Client: My target is subunit III of the cbb3-type cytochrome c oxidase from Catalinimonas alkaloidigena, or possibly one domain of it, and my binder is a 65-residue minibinder.

Target: MLGACNPNDVEKARYYSEGMYLYEKHCLNCHGDDGRGLGELYPPLVGNDYVAQHKAAVVCGIKWGMAGEIVVDGITYNQPMPGHEELYPLEIAELITYIQNSWGNEADKTSIEEVEAALKTCRNQQ

Starting design: QSLEEYGVSYARRVIASLRRRSQAKALKLADDLERALRLLSYQRDPEDRDRQIRLFIGYAARKGQ

Folding the sequences together gives this model.
């Protein structure tokens, strides 16, 4: 997380810090402080590429909730995930940036524009 | 006895039973149930705690054989 003093590194670090706070508040009680989820009830956020490969669906799930079956690393999960309609696109970008840069992972910052584009696709997923 | 006290006590009994079996699958499930109890301790909203403990009781009953 610590790097050169250019604006992009600073902004990613800010997103990570705000995302950590949001994660503790909204996500930790199910996915854990280590992102490993729980057995067959809550999917892991670490050790797989699901978030990276399905980012638009993850954005929609954070905002509006997620229901129905998903398969993560060969395991089927069918426990509904509640939505967080109060979260703004910036906060969702910060959450995903935190998740994707936690527990040994590293990825570019998720942008507000990327989240906003994904949110426009959600209407048929609720 | 409150729902939470009952559910935690039940889960601990299932954990003990699973650990006595010593099979890898049973030990993994016992570890999952211990983790479930830890996750429950993070939940601050009483209604969400009740919902979670009911979910964990059902999960323990189904997986405890």
């Amino acid at each position: 997380m610590l790097g050169a003093c250019n604006p992009n590194d600073v902004e990613k670090a800010r997103y990570y810090s705000e995302g950590m706070y949001l994660y503790e508040k909204h996500c930790l009680n199910c996915h854990g402080d280590d992102g490993r989820g729980l057995g067959e009830l809550y999917p892991p956020l670490v050790g797989n590429d699901y978030v990276a490969q399905h980012k638009a669906a993850v954005v929609c799930g954070i905002k509006w909730g997620m229901a129905g079956e998903i398969v993560v690393d060969g395991i089927t999960y069918n426990q509904p995930m509640p939505g967080h309609e109060e979260l703004y696109p910036l906060e969702i970008a910060e959450l995903i940036t935190y998740i994707q840069n936690s527990w040994g992972n590293e990825a570019d910052k998720t942008s507000i524009e990327e989240v906003e584009a994904a949110l426009k696709t959600c209407r048929n997923q609720q | 006895q409150s729902l939470e006290e009952y559910g935690v006590s039940y889960a601990r009994r299932v954990i003990a039973s699973l650990r006595r079996r010593s099979q890898a699958k049973a030990l993994k499930l016992a570890d999952d149930l211990e983790r479930a109890l830890r996750l429950l301790s993070y939940q601050r909203d009483p209604e969400d705690r009740d919902r979670q403990i009911r979910l964990f009781i059902g999960y323990a009953a189904r997986k405890g054989q």

Where is the site?

Consultant: It spans the target's helical residues L28 to H31, the following loop out to Y42, and another loop around Q79. The binder faces it with helices 2 and 3. All the structures and binding effects here come from computational prediction, not laboratory testing.

Client: What does A36M+R38F do, in helix 2?

Consultant: Predicted affinity falls sharply. The binder's A36 rests against the target's L38, while R38 has no stable partner. The variant cannot be placed reliably on the target, so its contacts are unknown. Methionine may crowd a spot that fits alanine, but either mutation could be responsible.

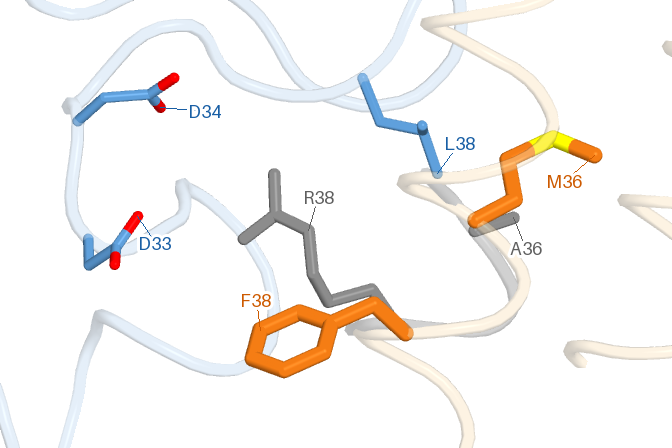
A36M+R38F near the target's D33, D34 and L38, with old side chains gray, new ones orange and target residues blue. Each close-up shows one of several predicted models, with close polar atoms joined by dashes; only those that persist from model to model count as bonds in the text.

Client: And R35Y+A36F, in the same helix?

Consultant: It ranks far below the start, with no dependable binding mode. The original R35 forms a salt bridge with the target's D34, hydrogen bonds to the backbone of H31 and G37, and lies against R36 and L38. Tyrosine lacks arginine's charge and flexibility, and phenylalanine adds bulk beside the target's L38. Both could contribute.

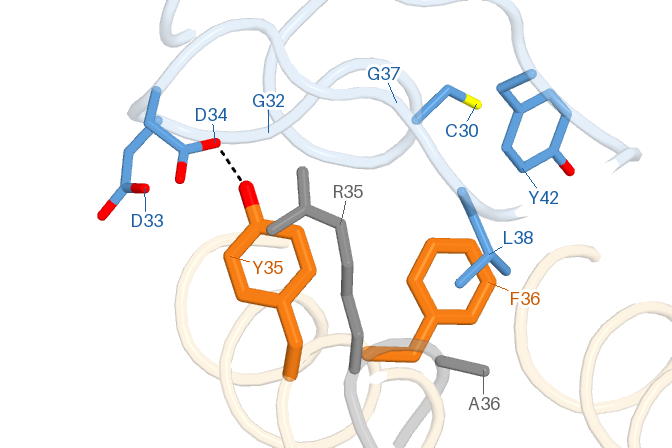
R35Y+A36F with the target's D33, D34, G37 and L38.

Client: How about R35E+Y59G?

Consultant: That is predicted to destabilize the complex severely, and no convincing arrangement emerges. Glutamate would bring a negative charge toward the target's D34. In helix 3, glycine removes the ring that covers the target's L41 and is also a poor helix former. The starting design stays.

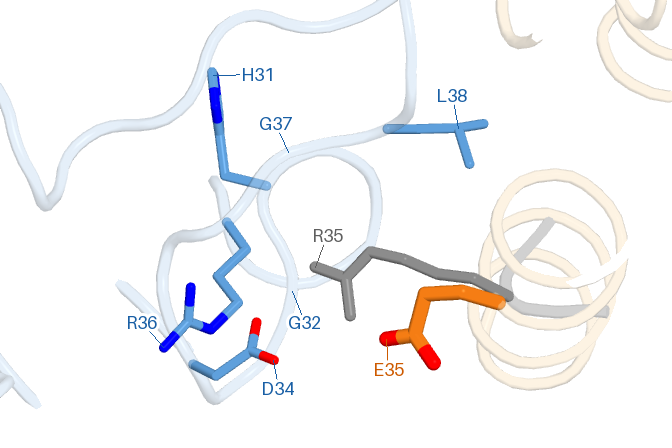
R35E, with the variant overlaid on the earlier design's pose, near the target's H31, D34, R36 and G37.

Client: What happens with A24R+Q43N?

Consultant: Predicted affinity rises, making this the best design so far. Position 24, in helix 2, has no lasting target contact before or after. In the loop following that helix, Q43 only grazes the target's N29, whereas the shorter N43 settles against it. The binder's L39 now reaches N29 too. A closer fit there may explain the gain, though A24R could help indirectly.

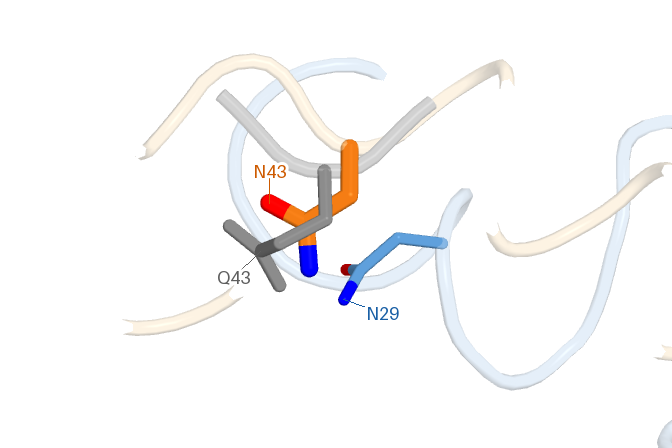
Q43N beside the target's N29.

Client: With those carried forward, what about D48E+L55Q in helix 3?

Consultant: The pair is predicted to be neutral and is not kept. L55 lies against the target's L41, Y42 and Q79. Glutamine retains Q79, gives up L41 and hydrogen bonds to Y42. The binder's Y59 also gains packing and a backbone hydrogen bond with the target's E40, while E48 loses aspartate's faint touch on N29. The gains and losses may cancel.

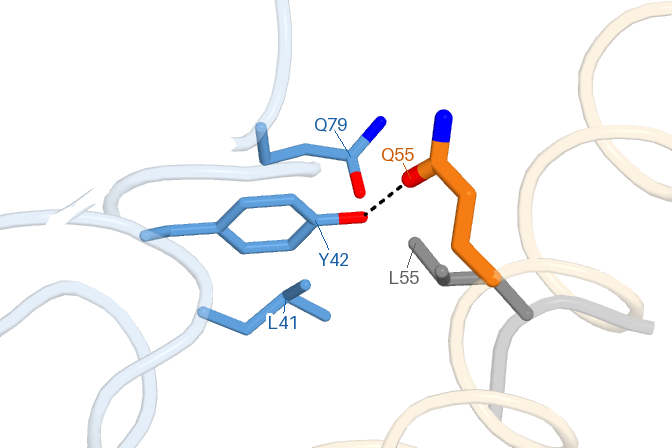
L55Q among the target's L41, Y42 and Q79.

Client: And G7A+L55Q?

Consultant: This variant is predicted to bind more tightly and becomes the best design so far. Q55 again hydrogen bonds to the target's Y42, and Y59 again engages E40. The binder's R38 gains a salt bridge with D33, and R35 is no longer close to the target's like-charged R36, although A36 loses its contact with L38. Position 7 has no steady target contact, but alanine may firm up helix 1. Neither mutation appears alone, so the credit is shared.

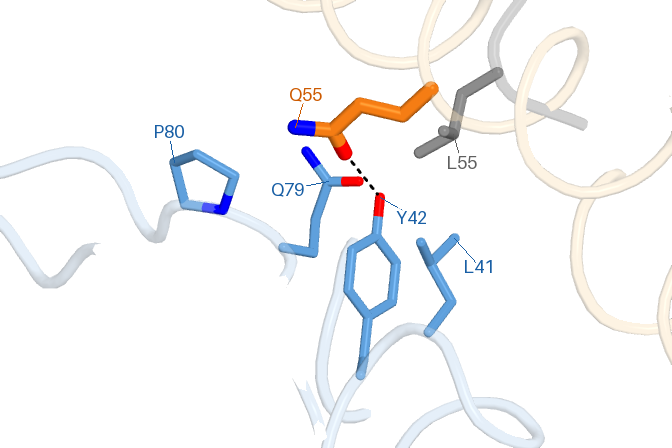
L55Q with the target's L41, Y42, Q79 and P80.

Client: Building on that design, how does D48E+Q52I fare?

Consultant: It is predicted to be strongly deleterious, leaving the binder's placement uncertain. Q52, in helix 3, hydrogen bonds to the target's Y42 and to both the backbone and side chain of N29. Isoleucine's side chain can make no such bonds. Since D48E was tolerated alongside L55Q, Q52I is the likelier cause.

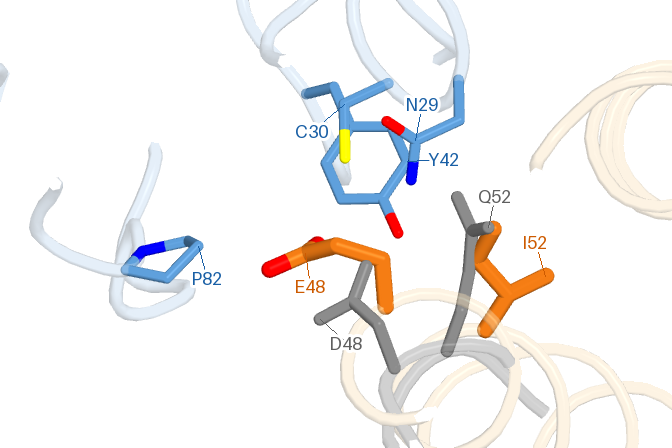
D48E+Q52I, superimposed on the earlier design's pose, near the target's N29, C30, Y42 and P82.

Client: What about D32P+L39V in helix 2?

Consultant: Predicted affinity falls a long way, and the variant has no trustworthy docked structure. L39 nestles among the target's N29, C30, L38 and Y42, which the shorter valine may fail to reach. D32 only brushes the target's L38 and G39, but proline there could distort the helix.

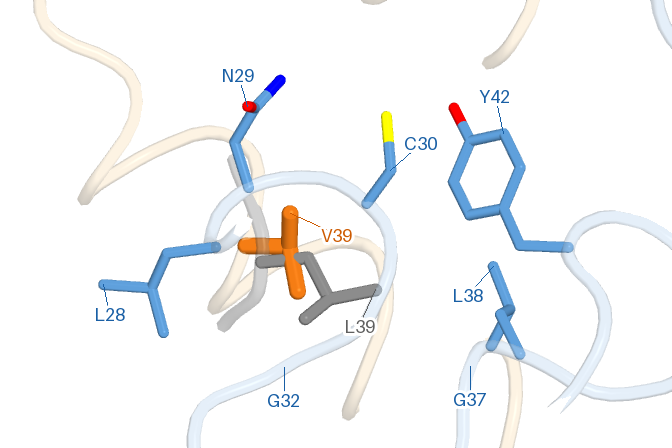
L39V, placed on the earlier design's pose, among the target's N29, C30, L38 and Y42.

Client: How does R38K+N43P compare?

Consultant: It ranks lower. Lysine preserves the salt bridge to the target's D33, but P43 loses asparagine's contact with N29, which the binder's R44 picks up. Y59 also stops packing against the target's E40. Proline may reshape the loop unfavorably, though a cost from lysine cannot be excluded.

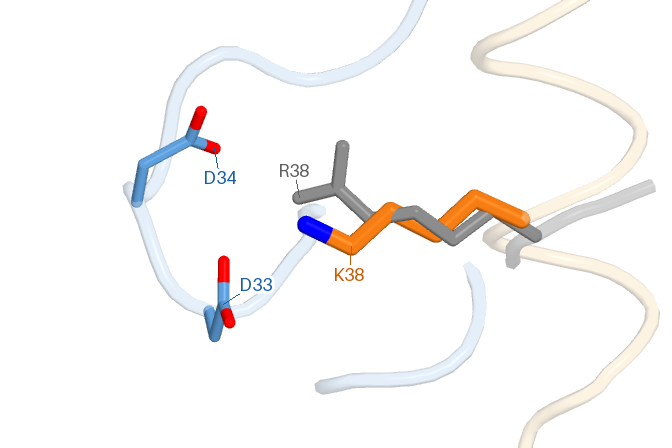
R38K near the target's D33 and D34.

Client: And R35H+Q52W?

Consultant: That one is predicted to bind more weakly. H35 hydrogen bonds to the target's D33 but gives up arginine's hold on D34, G37 and L38. W52 keeps the bond to N29's backbone and packs against N29, C30 and Y42, at the expense of glutamine's other hydrogen bonds. The binder's L39 trades the target's N29, L38 and Y42 for L28 and D33. The new packing apparently does not repay the losses.

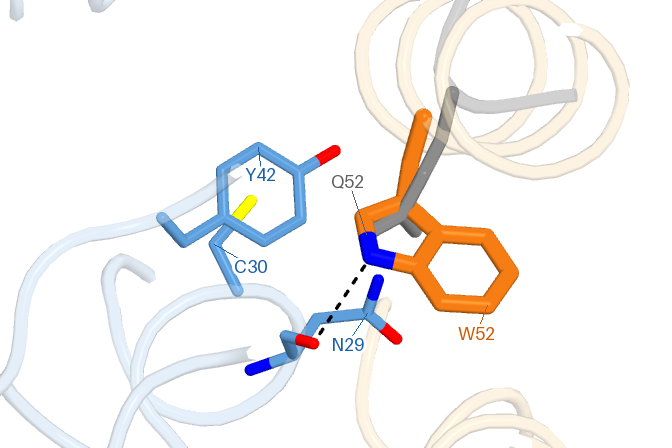
Q52W against the target's N29, C30 and Y42.

Client: What does N43Q+K63D do?

Consultant: It is predicted to destabilize the complex greatly. The restored Q43 still touches the target's N29, but Q52 loses hydrogen bonds to N29 and Y42. In helix 3, K63's salt bridge with the target's E40 disappears, and D63 finds no partner. Aspartate may be repelled by E40, and undoing Q43N may add to the cost.

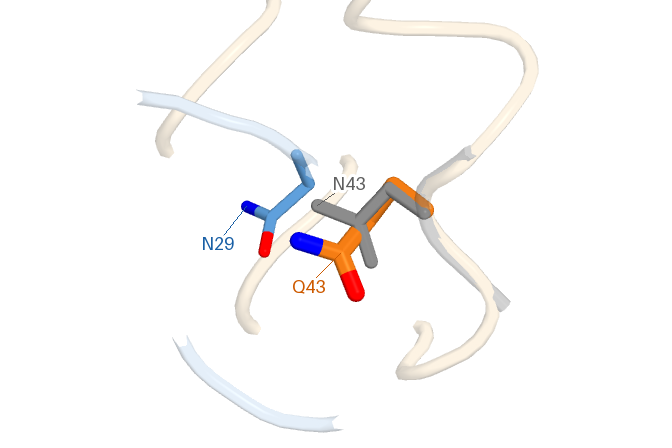
N43Q next to the target's N29.

Client: How about R35Y+F56V?

Consultant: The variant ranks much lower, and how it would sit is unresolved. Tyrosine again forfeits the charge that pairs with the target's D34. In helix 3, F56 covers the target's L38, L41 and Y42, a hydrophobic patch that valine is probably too small to span.

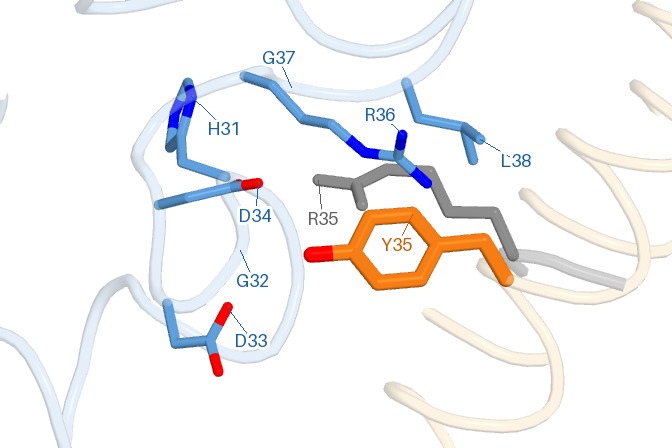
R35Y near the target's D34, R36, G37 and L38.

Client: And S22D+K63L?

Consultant: The pair is predicted to be beneficial, giving a new best design so far. Neither D22, in a loop, nor L63 holds a target contact, and the salt bridge to the target's E40 is gone. Q52 gains packing on N29, but Q52 and L39 both let go of the target's Y42, and F56 leaves L41. These contacts do not explain the gain. They do suggest that the salt bridge is dispensable, so its loss alone is unlikely to account for the K63D variant's result.

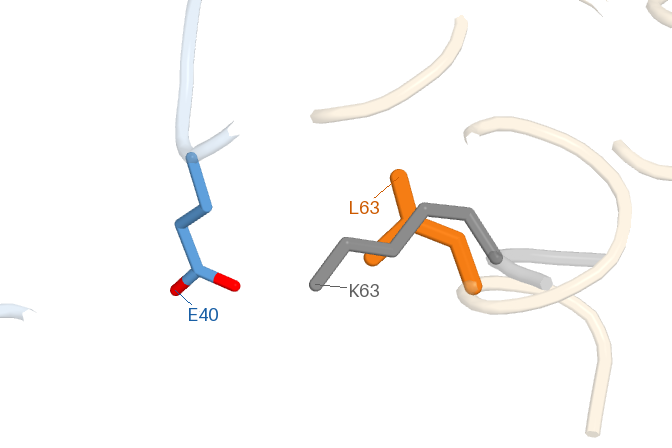
K63L near the target's E40.

Client: From there, what about Y42F+Y59F?

Consultant: Predicted affinity falls. Each mutation removes a hydroxyl. The binder's F42, in helix 2, still lies against the target's L28 and N29, and F59 against E40 and L41. The hydrogen bond from Y59 to E40's backbone is lost, which is a plausible cause, though Y42F may also matter.

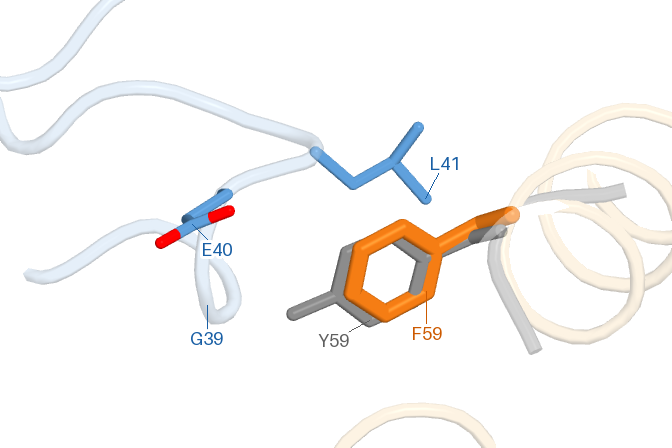
Y59F beside the target's G39, E40 and L41.

Client: And Y42F+F56I?

Consultant: This is predicted to bind far more weakly. F42 again keeps its contacts, but I56 fails to reach the target's L38 as phenylalanine does. Y59 leaves E40 for L38, D32 loses L38, and the binder's R51 meets the target's P82. Removing the ring at position 56 seems to disturb its neighbors' fit.

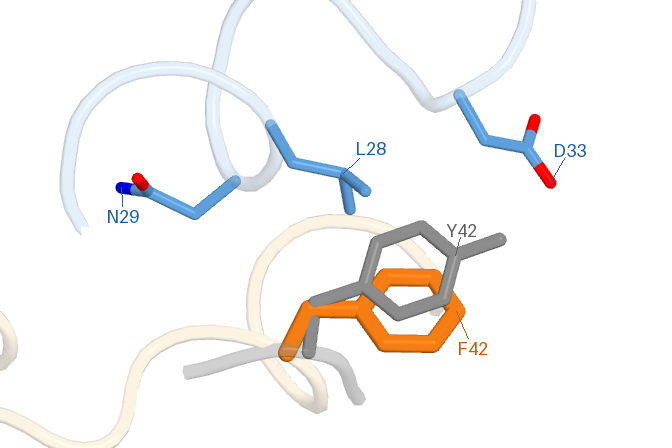
Y42F with the target's L28, N29 and D33.

Client: What happens with Y42H+Q52M?

Consultant: Predicted affinity is essentially unchanged, so the best design so far stands. H42 loses the target's L28 and only skims N29. M52 replaces glutamine's hydrogen bonds to N29 with packing against N29 and C30. The binder's D48 gains a hydrogen bond to N29 and A36 regains L38, while D32 loses L38 and L39 loses N29 and C30. Flexible methionine may fit where branched isoleucine does not, with D48 supplying the polar contact.

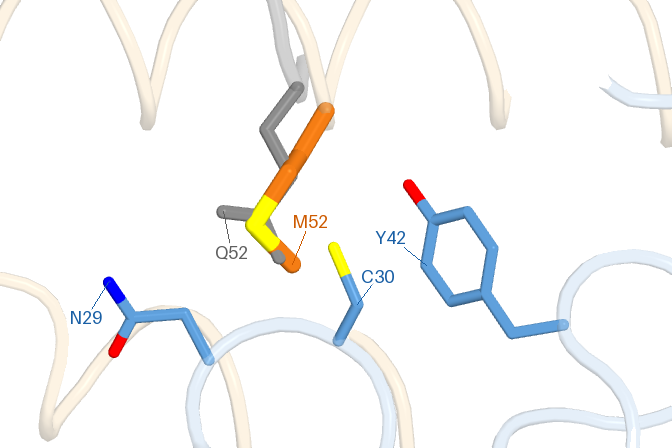
Q52M among the target's N29, C30 and Y42.

Client: Which design is best overall?

Consultant: The one carrying G7A+S22D+A24R+Q43N+L55Q+K63L. It ranks far higher than the start, with a confidently predicted interface.

Final design: QSLEEYAVSYARRVIASLRRRDQRKALKLADDLERALRLLSYNRDPEDRDRQIRQFIGYAARLGQ

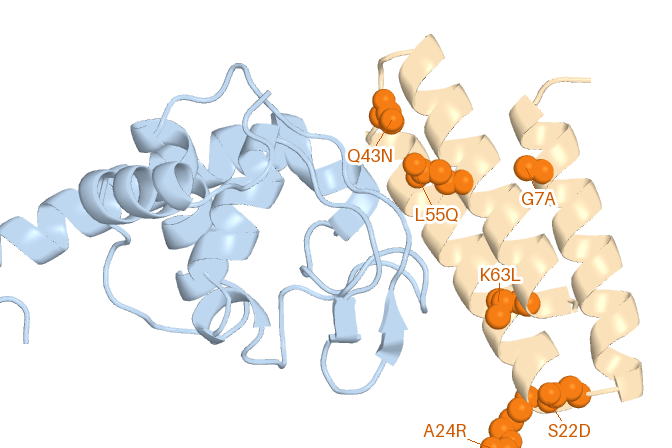
The final complex, with the target pale blue, the binder pale orange and side chains that differ from the start as orange spheres.

Client: So what does this target want from a binder?

Consultant: The predictions favor a hydrophobic center with polar contacts around it. The binder's L39 and F56 cover the target's L38, and Y59 covers L41 while its hydroxyl bonds to E40's backbone. R35 supplies a long, positive side chain for the target's D34 and the backbone of G37. Around the target's N29, they favor N43 and Q52, with the binder's Y42 alongside, although H42 and M52 are tolerated together. Q55 offers a polar partner for the target's Y42, and position 63 needs no positive charge.

Because the mutations come in pairs, individual warnings are inferences. The predictions disfavor replacing R35, shrinking L39 or F56, stripping Y59's hydroxyl and enlarging A36. They also argue against isoleucine or tryptophan at 52, proline at 32 or 43, and aspartate at 63 near the target's E40.